# Shaping a minibinder against an IF5A domain protein

A lone phenylalanine sits among the lysines and small polar residues of a surface built from strands and loops. That surface belongs to our target, the translation elongation factor IF5A C-terminal domain-containing protein from candidate division MSBL1.

Target sequence: MGRESIKIKNLEVGDYVIVNEEPCQVTKKSTSSTDKEGKEKIYVEGLFDGQKRTFVKDMNDEVEAPLMERGCAQILAIIENNAQLIDLESYETFELTIPLDFRGELEEGDEIEYIQALGRKKISKKRG

Starting minibinder, 63 residues: SKVEIFEFEPIPNDKEGLITVKYFVVEGGKIIKLYEPVIIPEKNLDKFIDKQVKEYEEELANQ

Structure prediction before any mutation:
């Protein structure tokens, strides 16, 4: 649940995959220069741990891709680097760390988009 | 082959574009072969990956 299979040959830069139970985004894809045809090098970055990883698999093999969900929330308060948020559809409240990319750009009352994968959430976009 | 994933985790080193590379083979969610980490120039990562994958595939072919 919350994941599906995808063939390596169908992965594109920007797609999501699960590596060591971490949802990751593909940053680069290239053919491996090994003796066996059809090997692909997939470079990824963990959505939540920020860890860069590279894996090599046959292009006809499969990996798991996480079910990506998106939500919208409004900032109720900012305390240091954490935002208290309320989901605009469910009205659930939750806290997320403000990513470096958004530091100094968010304030109380702003609306944001967040992504969710494997039960974990991250601020992805400022709406207003 | 039963190998699902050959993984490389490059970790920034403090010096001169060097990285420490932890790398290993995963099968069925378990690490089945763990290599000693190495320190290499970051620019060499892509070539290092190709070399390790090739060596591992040759090892499997000889079994």
């Amino acid at each position: 649940m919350g994941r599906e299979s995808i063939k390596i040959k169908n992965l594109e830069v920007g797609d999501y995959v699960i590596v060591n139970e971490e949802p990751c985004q593909v940053t680069k894809k290239s053919t491996s220069s090994t003796d066996k045809e059809g090997k692909e090098k997939i470079y990824v970055e963990g959505l939540f741990d920020g860890q860069k990883r590279t894996f090599v698999k046959d292009m006809n093999d499969e990996v798991e891709a996480p079910l990506m969900e998106r939500g919208c929330a409004q900032i109720l308060a900012i305390i240091e680097n954490n935002a208290q948020l309320i989901d605009l559809e469910s009205y659930e409240t939750f806290e997320l760390t403000i990513p470096l990319d958004f530091r100094g750009e968010l304030e109380e009352g702003d609306e944001i988009e967040y992504i969710q994968a494997l039960g974990r959430k991250k601020i992805s976009k400022k709406r207003g | 082959s039963k190998v699902e994933i050959f993984e490389f985790e490059p970790i920034p080193n403090d010096k001169e574009g060097l990285i420490t590379v932890k790398y290993f083979v995963v099968e069925g969610g378990k690490i089945i072969k763990l290599y000693e980490p190495v320190i290499i120039p970051e620019k060499n990562l892509d070539k290092f990956i190709d070399k390790q994958v090739k060596e591992y595939e040759e090892e499997l072919a000889n079994q």

Every structure and outcome here is computed, and none has been checked by experiment.

In the starting model, the binder's first strand pairs with the target strand that carries the phenylalanine, F55. Binder F6 and F8 make backbone hydrogen bonds to target V56 and T54, respectively. The binder's helix lies alongside, presenting D46, I49, D50, V53 and E57. Each step edits the best design so far and is judged against it.

## P to A at position 10, D to Y at position 50, K to L at position 54

What happens if we change P to A at position 10, D to Y at position 50 and K to L at position 54? The predicted effect is strongly negative, and the starting design stays.

Binder P10 originally rests on target K52 and hydrogen bonds through its backbone to Q51. In the helix, D50 bonds to target S32, S33 and K41, while K54 only grazes target T34. The variant cannot be placed reliably at all. Losing the aspartate's polar network is a plausible cause, but this step cannot separate the edits.

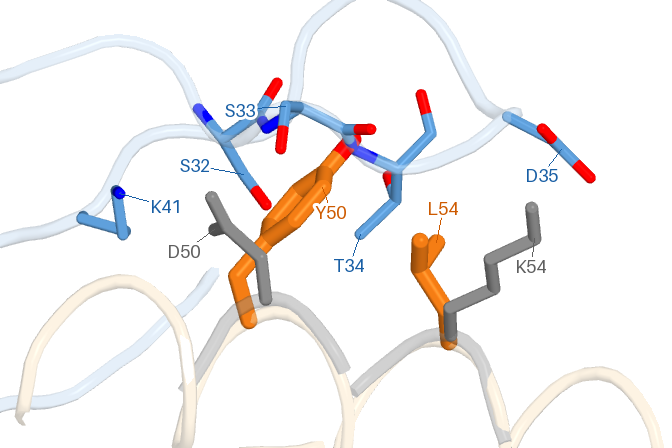
D to Y at position 50 and K to L at position 54, overlaid on the earlier pose, with old side chains gray, new ones orange, and target S32, S33, T34, D35 and K41 blue. In every panel, a dashed line is a polar contact in that particular model; some don't hold up in repeat predictions, and the text doesn't count them.

## F to I at position 8

How does the first strand take F to I at position 8? This edit is predicted to stabilize the complex, and it is carried forward.

The residue's backbone partner changes from target T54 to K52, suggesting that the strand slides by two residues. Binder I49 gains packing on target Y43, while binder E9 loses its salt bridge to target R53 and binder P10 leaves target K52. Isoleucine branches at its beta carbon and generally suits strands, which may favor the new alignment.

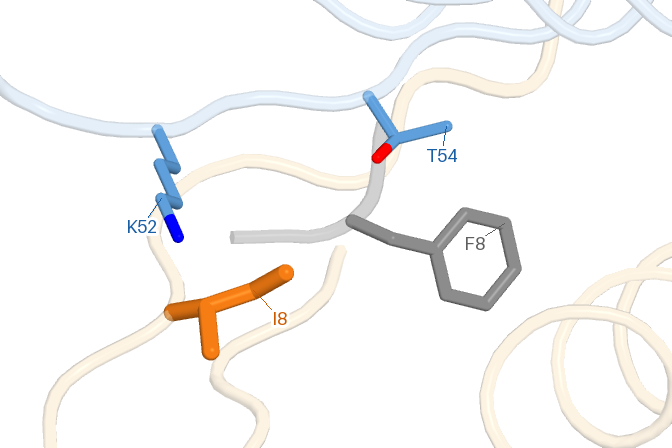
F to I at position 8 beside target K52 and T54, with the old binder overlaid on the new pose.

## V to P at position 53

What would you expect from V to P at position 53, within the helix? It is predicted to destabilize the complex severely, so valine remains.

Valine packs against target T34 and V56, whereas the proline variant finds no dependable placement. Proline lacks the backbone amide hydrogen that a helix uses, so it probably distorts this part of the binding surface.

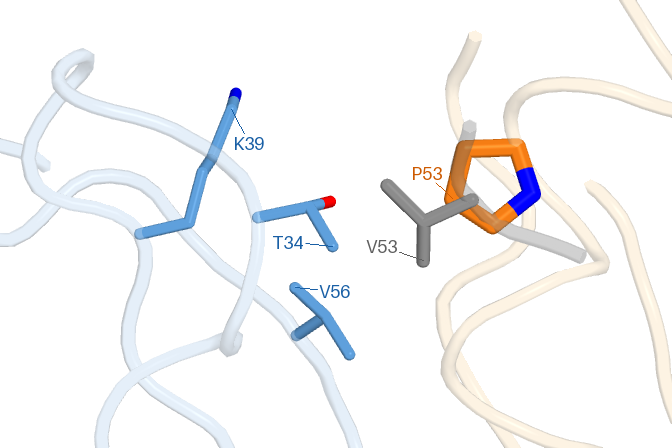
V to P at position 53, with target T34, K39 and V56.

## E to G at position 7

Does E to G at position 7 make a difference? The predicted effect is negative, and the edit is dropped.

Glutamate only brushes target Q51, K52 and R53, and glycine brushes T54. Around it, however, binder I8 pairs with target T54, and binder E4 and I5 reach target K57. This resembles the starting alignment, so glycine's flexibility may let the strand slip back.

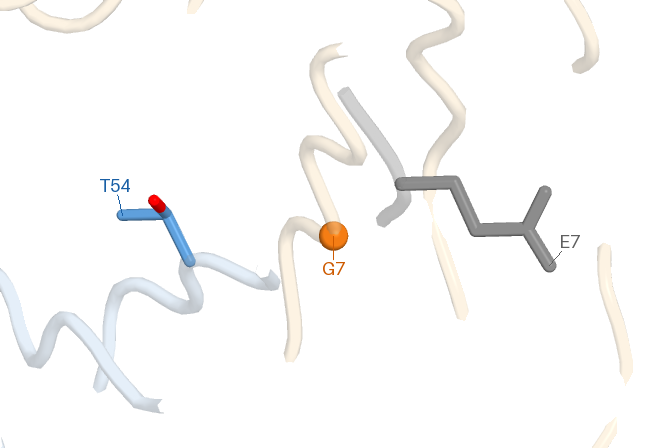
E to G at position 7 near target T54, with the old binder overlaid on the new pose.

## I to T at position 49

And if we change I to T at position 49? The edit is predicted to destabilize the complex, and isoleucine is kept.

Isoleucine lies against target K41, Y43 and T54. Threonine holds no lasting contact, and the binder adopts a different pose. The smaller, more polar side chain probably cannot cover the tyrosine ring and the lysine's hydrocarbon stem.

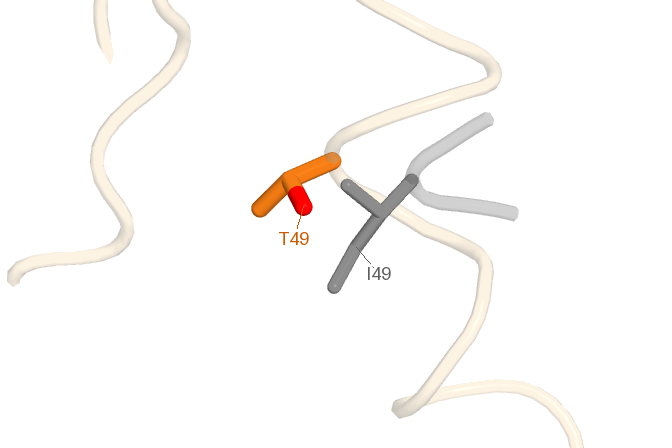
I to T at position 49, with the old binder overlaid on the new pose.

## D to S at position 14

What does D to S at position 14, in a loop, do? Its predicted effect is positive, and serine joins the best design so far.

Neither residue steadily touches the target. New packing appears along the strand instead: binder F6 on target T54, binder E7 on target Q51, and binder I8 on target K52. The loop may influence how the strand settles, though the contacts do not show how.

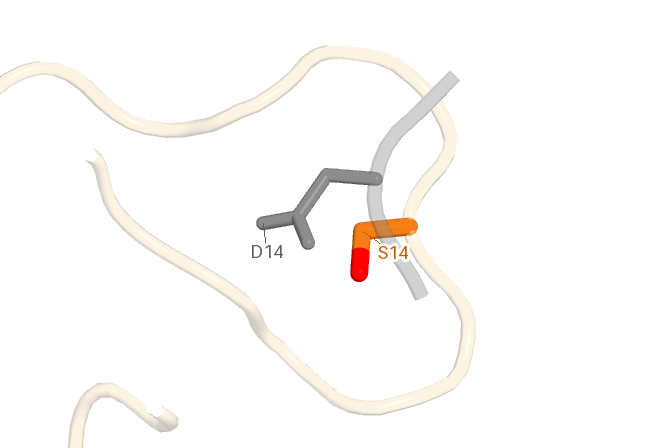
D to S at position 14, with no target residue near enough to draw.

## E to P at position 4, E to D at position 9, E to K at position 58

Where do E to P at position 4, E to D at position 9 and E to K at position 58 take us? Together they are predicted to stabilize the complex, and all are carried forward.

Binder E4 only skims target T54, F55 and V56, whereas proline packs against V56 and makes a backbone hydrogen bond with it. Position 9 turns a faint touch on target Q51 into a hydrogen bond. Position 58 has no steady contact either way. Proline may hold its carbonyl ready for pairing, but no single edit can claim the gain.

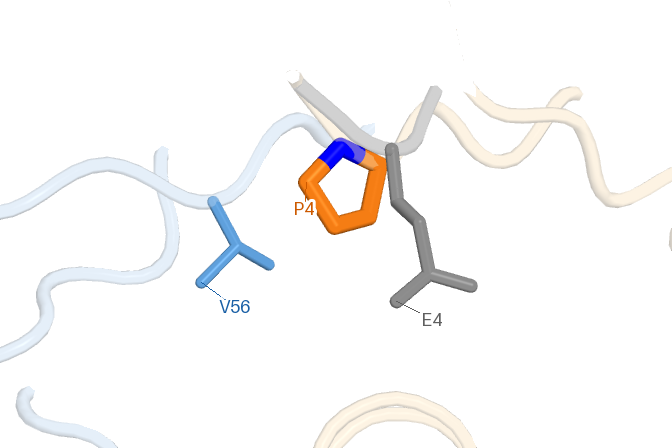
E to P at position 4, beside target V56.

## K to A at position 54

How much does K to A at position 54 matter? The predicted effect is about neutral, and the design keeps lysine.

A glancing contact with target T34 disappears with alanine, which suggests that this side chain contributes little to the interface.

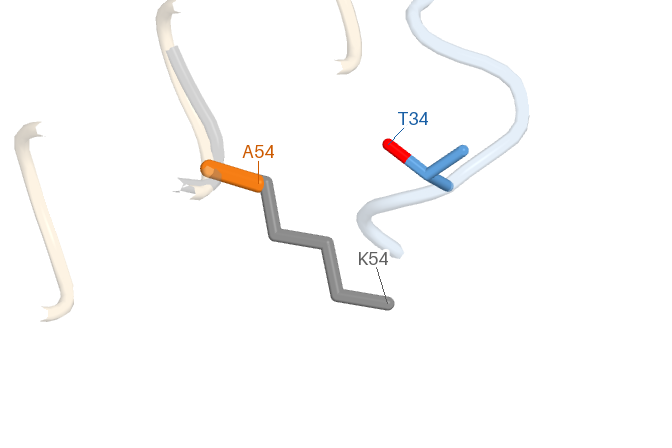
K to A at position 54, near target T34.

## V to L at position 3, K to L at position 22, N to D at position 44

What follows from V to L at position 3, K to L at position 22 and N to D at position 44? The combination has a negative predicted effect and is set aside.

Leucine at position 3 lies against target F55 and K57, just as valine does. Positions 22 and 44 have no steady target contact before or after, and binder D46 even gains a backbone hydrogen bond to target K41. The contacts do not explain this loss.

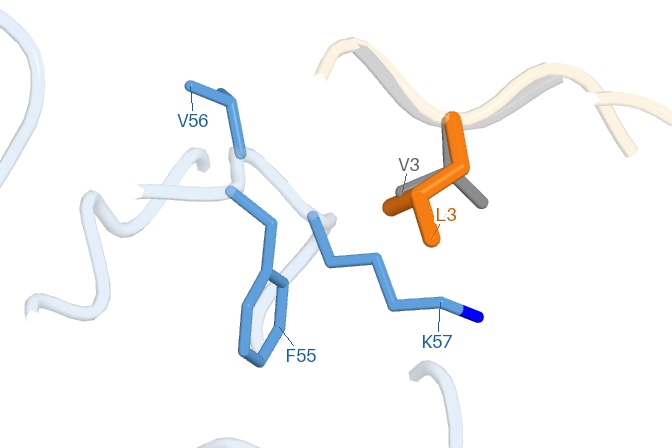
V to L at position 3, with target F55, V56 and K57.

## D to Q at position 50

How does the helix respond to D to Q at position 50? The edit is predicted to destabilize the complex greatly, so aspartate stays.

Aspartate hydrogen bonds to target S32 and S33, including the S33 backbone, and forms a salt bridge with K41. Glutamine scarcely reaches target T34 and K41. Binder D46 also loses its salt bridge to target K41, binder I49 leaves target Y43, and binder P4 loses its bond to target V56. A short, charged side chain seems to anchor the binder in a way that a longer, neutral one cannot.

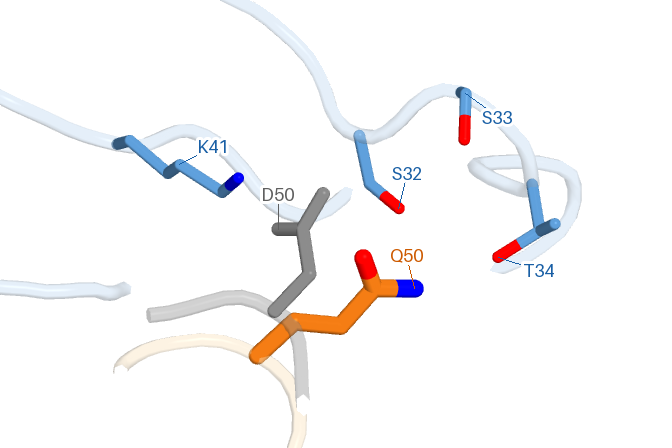
D to Q at position 50, with target S32, S33, T34 and K41.

## E to R at position 7

What if we reverse a charge, with E to R at position 7? Here the predicted effect is negative, and glutamate is retained.

In the best design so far, E7 packs against target Q51 and R53 and forms a salt bridge with R53. Arginine packs and hydrogen bonds with Q51 but gives up R53. Replacing an attraction with like charges probably outweighs the new bond.

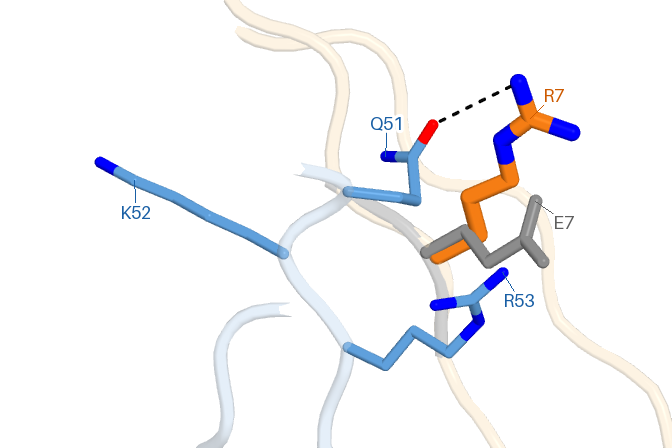
E to R at position 7, with target Q51, K52 and R53.

## N to D at position 44

What does N to D at position 44 do alone? Predicted stability is essentially unchanged, and the edit is not adopted.

Neither side chain holds a target contact. The earlier loss involving this edit therefore more likely comes from position 3, position 22 or the combination.

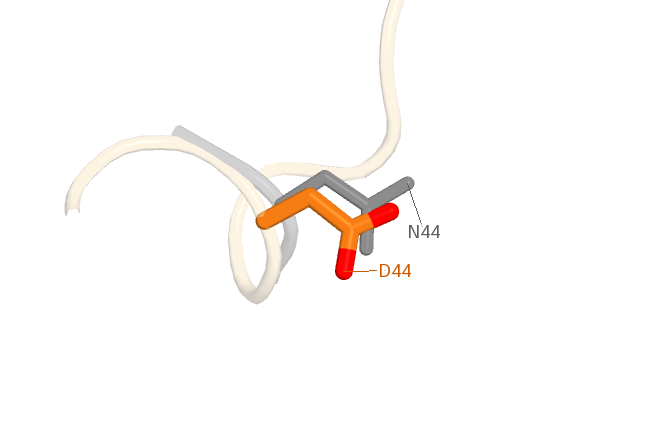
N to D at position 44, with no target residue within drawing range.

## E to D at position 7

And a shorter side chain, with E to D at position 7? The predicted effect is negligible, so glutamate stays.

Aspartate keeps the packing on target Q51 and the salt bridge to R53. It no longer packs against R53, but binder I5 now does. Charge appears to matter more here than length.

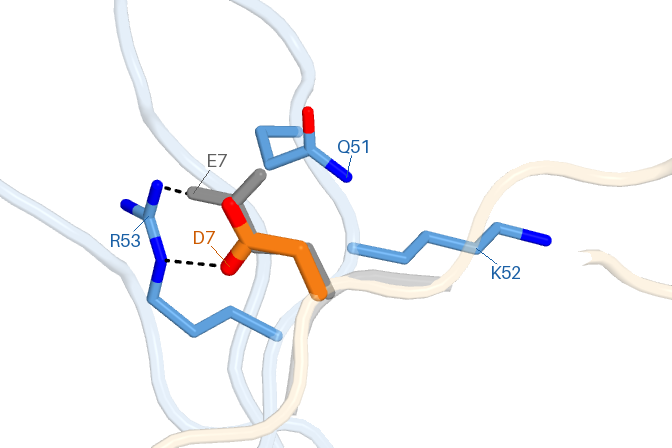
E to D at position 7, with target Q51, K52 and R53.

## V to E at position 3, P to I at position 4, I to W at position 8

How does the strand fare with V to E at position 3, P to I at position 4 and I to W at position 8? The complex is predicted to be about as stable as before, and none is carried forward.

Position 3 loosens its hold on target F55 and K57, and position 4 loses its bond and packing with target V56. Tryptophan keeps the backbone bonds to target Q51 and K52, trading packing on R53 for a hydrogen bond to T54. Binder I5 also meets target N20. Gains and losses may cancel, though we cannot weigh them separately.

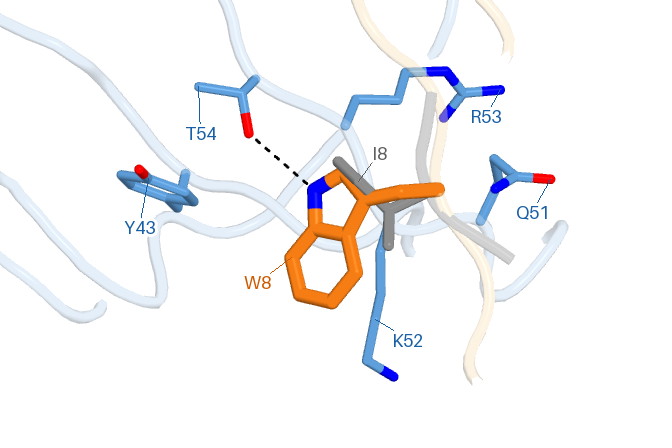
I to W at position 8, with target Y43, Q51, K52, R53 and T54.

## V to S at position 53

What is your guess for V to S at position 53? Serine is predicted to destabilize the complex and is not kept.

Valine packs against target V56, which serine hardly reaches. Binder V3 loses its packing on target F55 and binder P4 its bond to target V56, although binder I5 gains target R53. Since serine and proline both fall short, the position probably needs nonpolar packing from an intact helix.

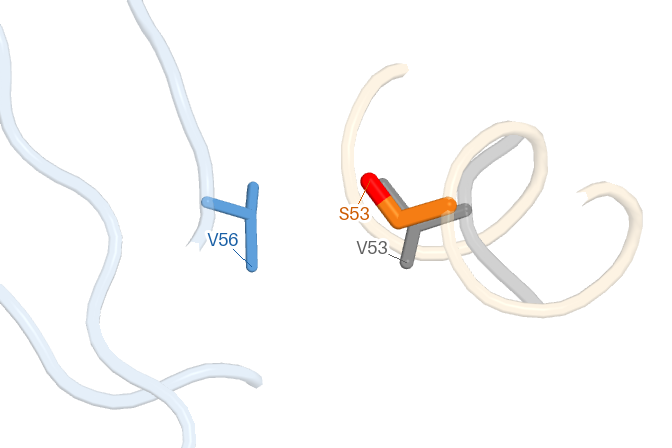
V to S at position 53, beside target V56.

## E to Q at position 7

What happens when an acid becomes an amide, with E to Q at position 7? The predicted effect is negative, leaving glutamate in place.

Glutamine preserves the packing against target Q51 and R53 but loses the salt bridge. With the shape so similar, this points to negative charge as the useful feature, in line with the aspartate and arginine steps.

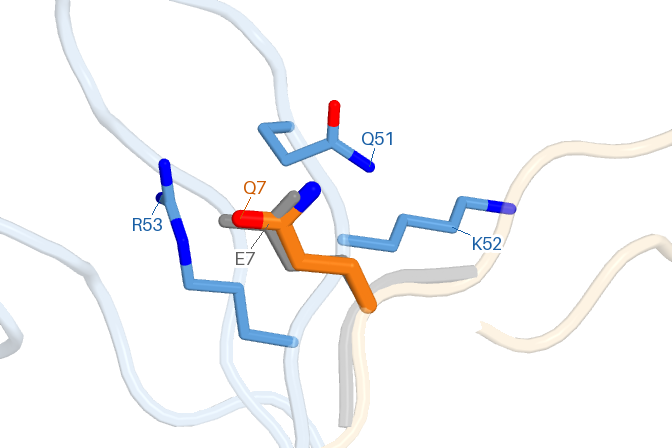
E to Q at position 7, with target Q51, K52 and R53.

## D to N at position 9

What about D to N at position 9? This makes no appreciable difference to predicted stability, and aspartate remains.

Both residues hydrogen bond to target Q51. That partner is uncharged, which may be why an amide serves as well as an acid.

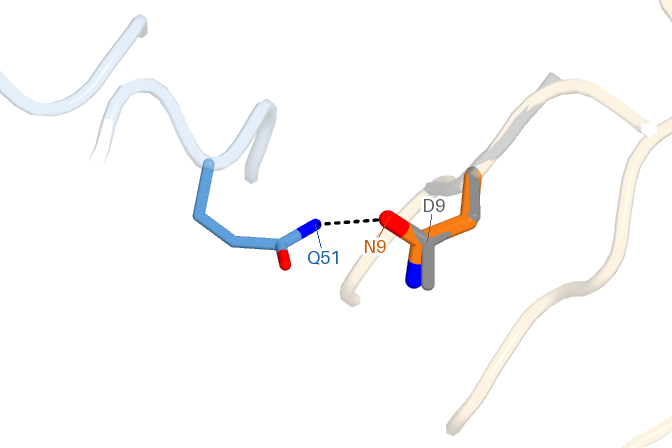
D to N at position 9, beside target Q51.

## D to L at position 50

What comes of a nonpolar replacement, D to L at position 50? The predicted effect is strongly negative, and the edit is discarded.

Leucine merely brushes target S32 and S33, with none of aspartate's hydrogen bonds or its salt bridge to K41. Binder V3, P4 and I49 lose contacts with target F55, V56 and K41, respectively. New packing by binder I5 on target R53 and binder F24 on target N20 does not compensate. Leucine branches much as aspartate does, so the missing carboxylate is the likely cause.

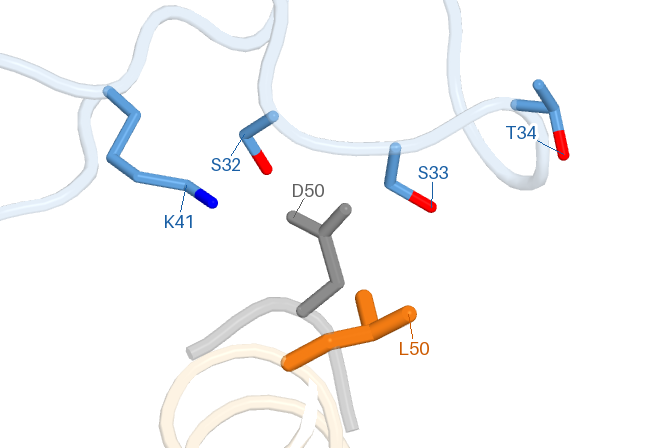
D to L at position 50, with target S32, S33, T34 and K41.

## What does this target want?

The best design overall carries E to P at position 4, F to I at position 8, E to D at position 9, D to S at position 14 and E to K at position 58. Its predicted complex is far better than the starting one, and its interface is modelled with confidence.

Final sequence: SKVPIFEIDPIPNSKEGLITVKYFVVEGGKIIKLYEPVIIPEKNLDKFIDKQVKEYEKELANQ

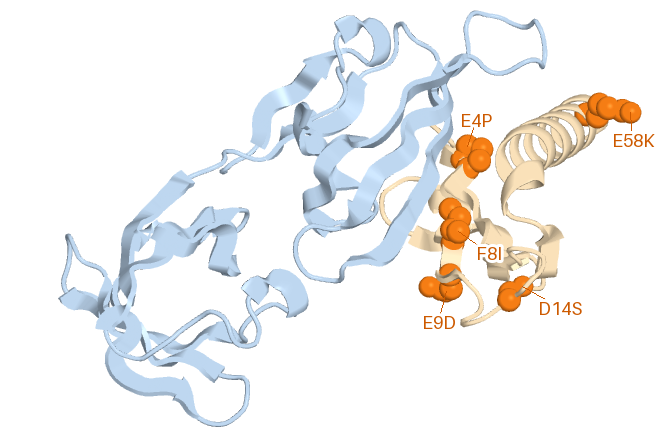
The whole final complex, with the target pale blue, the binder pale orange and side chains that differ from the start as orange spheres.

The predictions favor a binder strand whose positions 4, 6 and 8 pair with the backbone of target V56, T54 and K52. Along it, they favor an acid at position 7 for target R53, a hydrogen bonding side chain at position 9 for target Q51, and isoleucine over phenylalanine at position 8. Binder V3 and P4 cover target F55 and V56, though neither is tested alone. Away from the interface, serine is preferred to aspartate at position 14.

On the helix, the predictions most strongly favor aspartate at position 50, joining target S32, S33 and K41. Nonpolar binder I49 and V53 flank it, covering target Y43 and V56, while binder D46 and E57 pair with target K41 and K39. The choices to avoid are an uncharged replacement at position 50, small polar residues at positions 49 and 53, proline at position 53, and loss of the negative charge at position 7.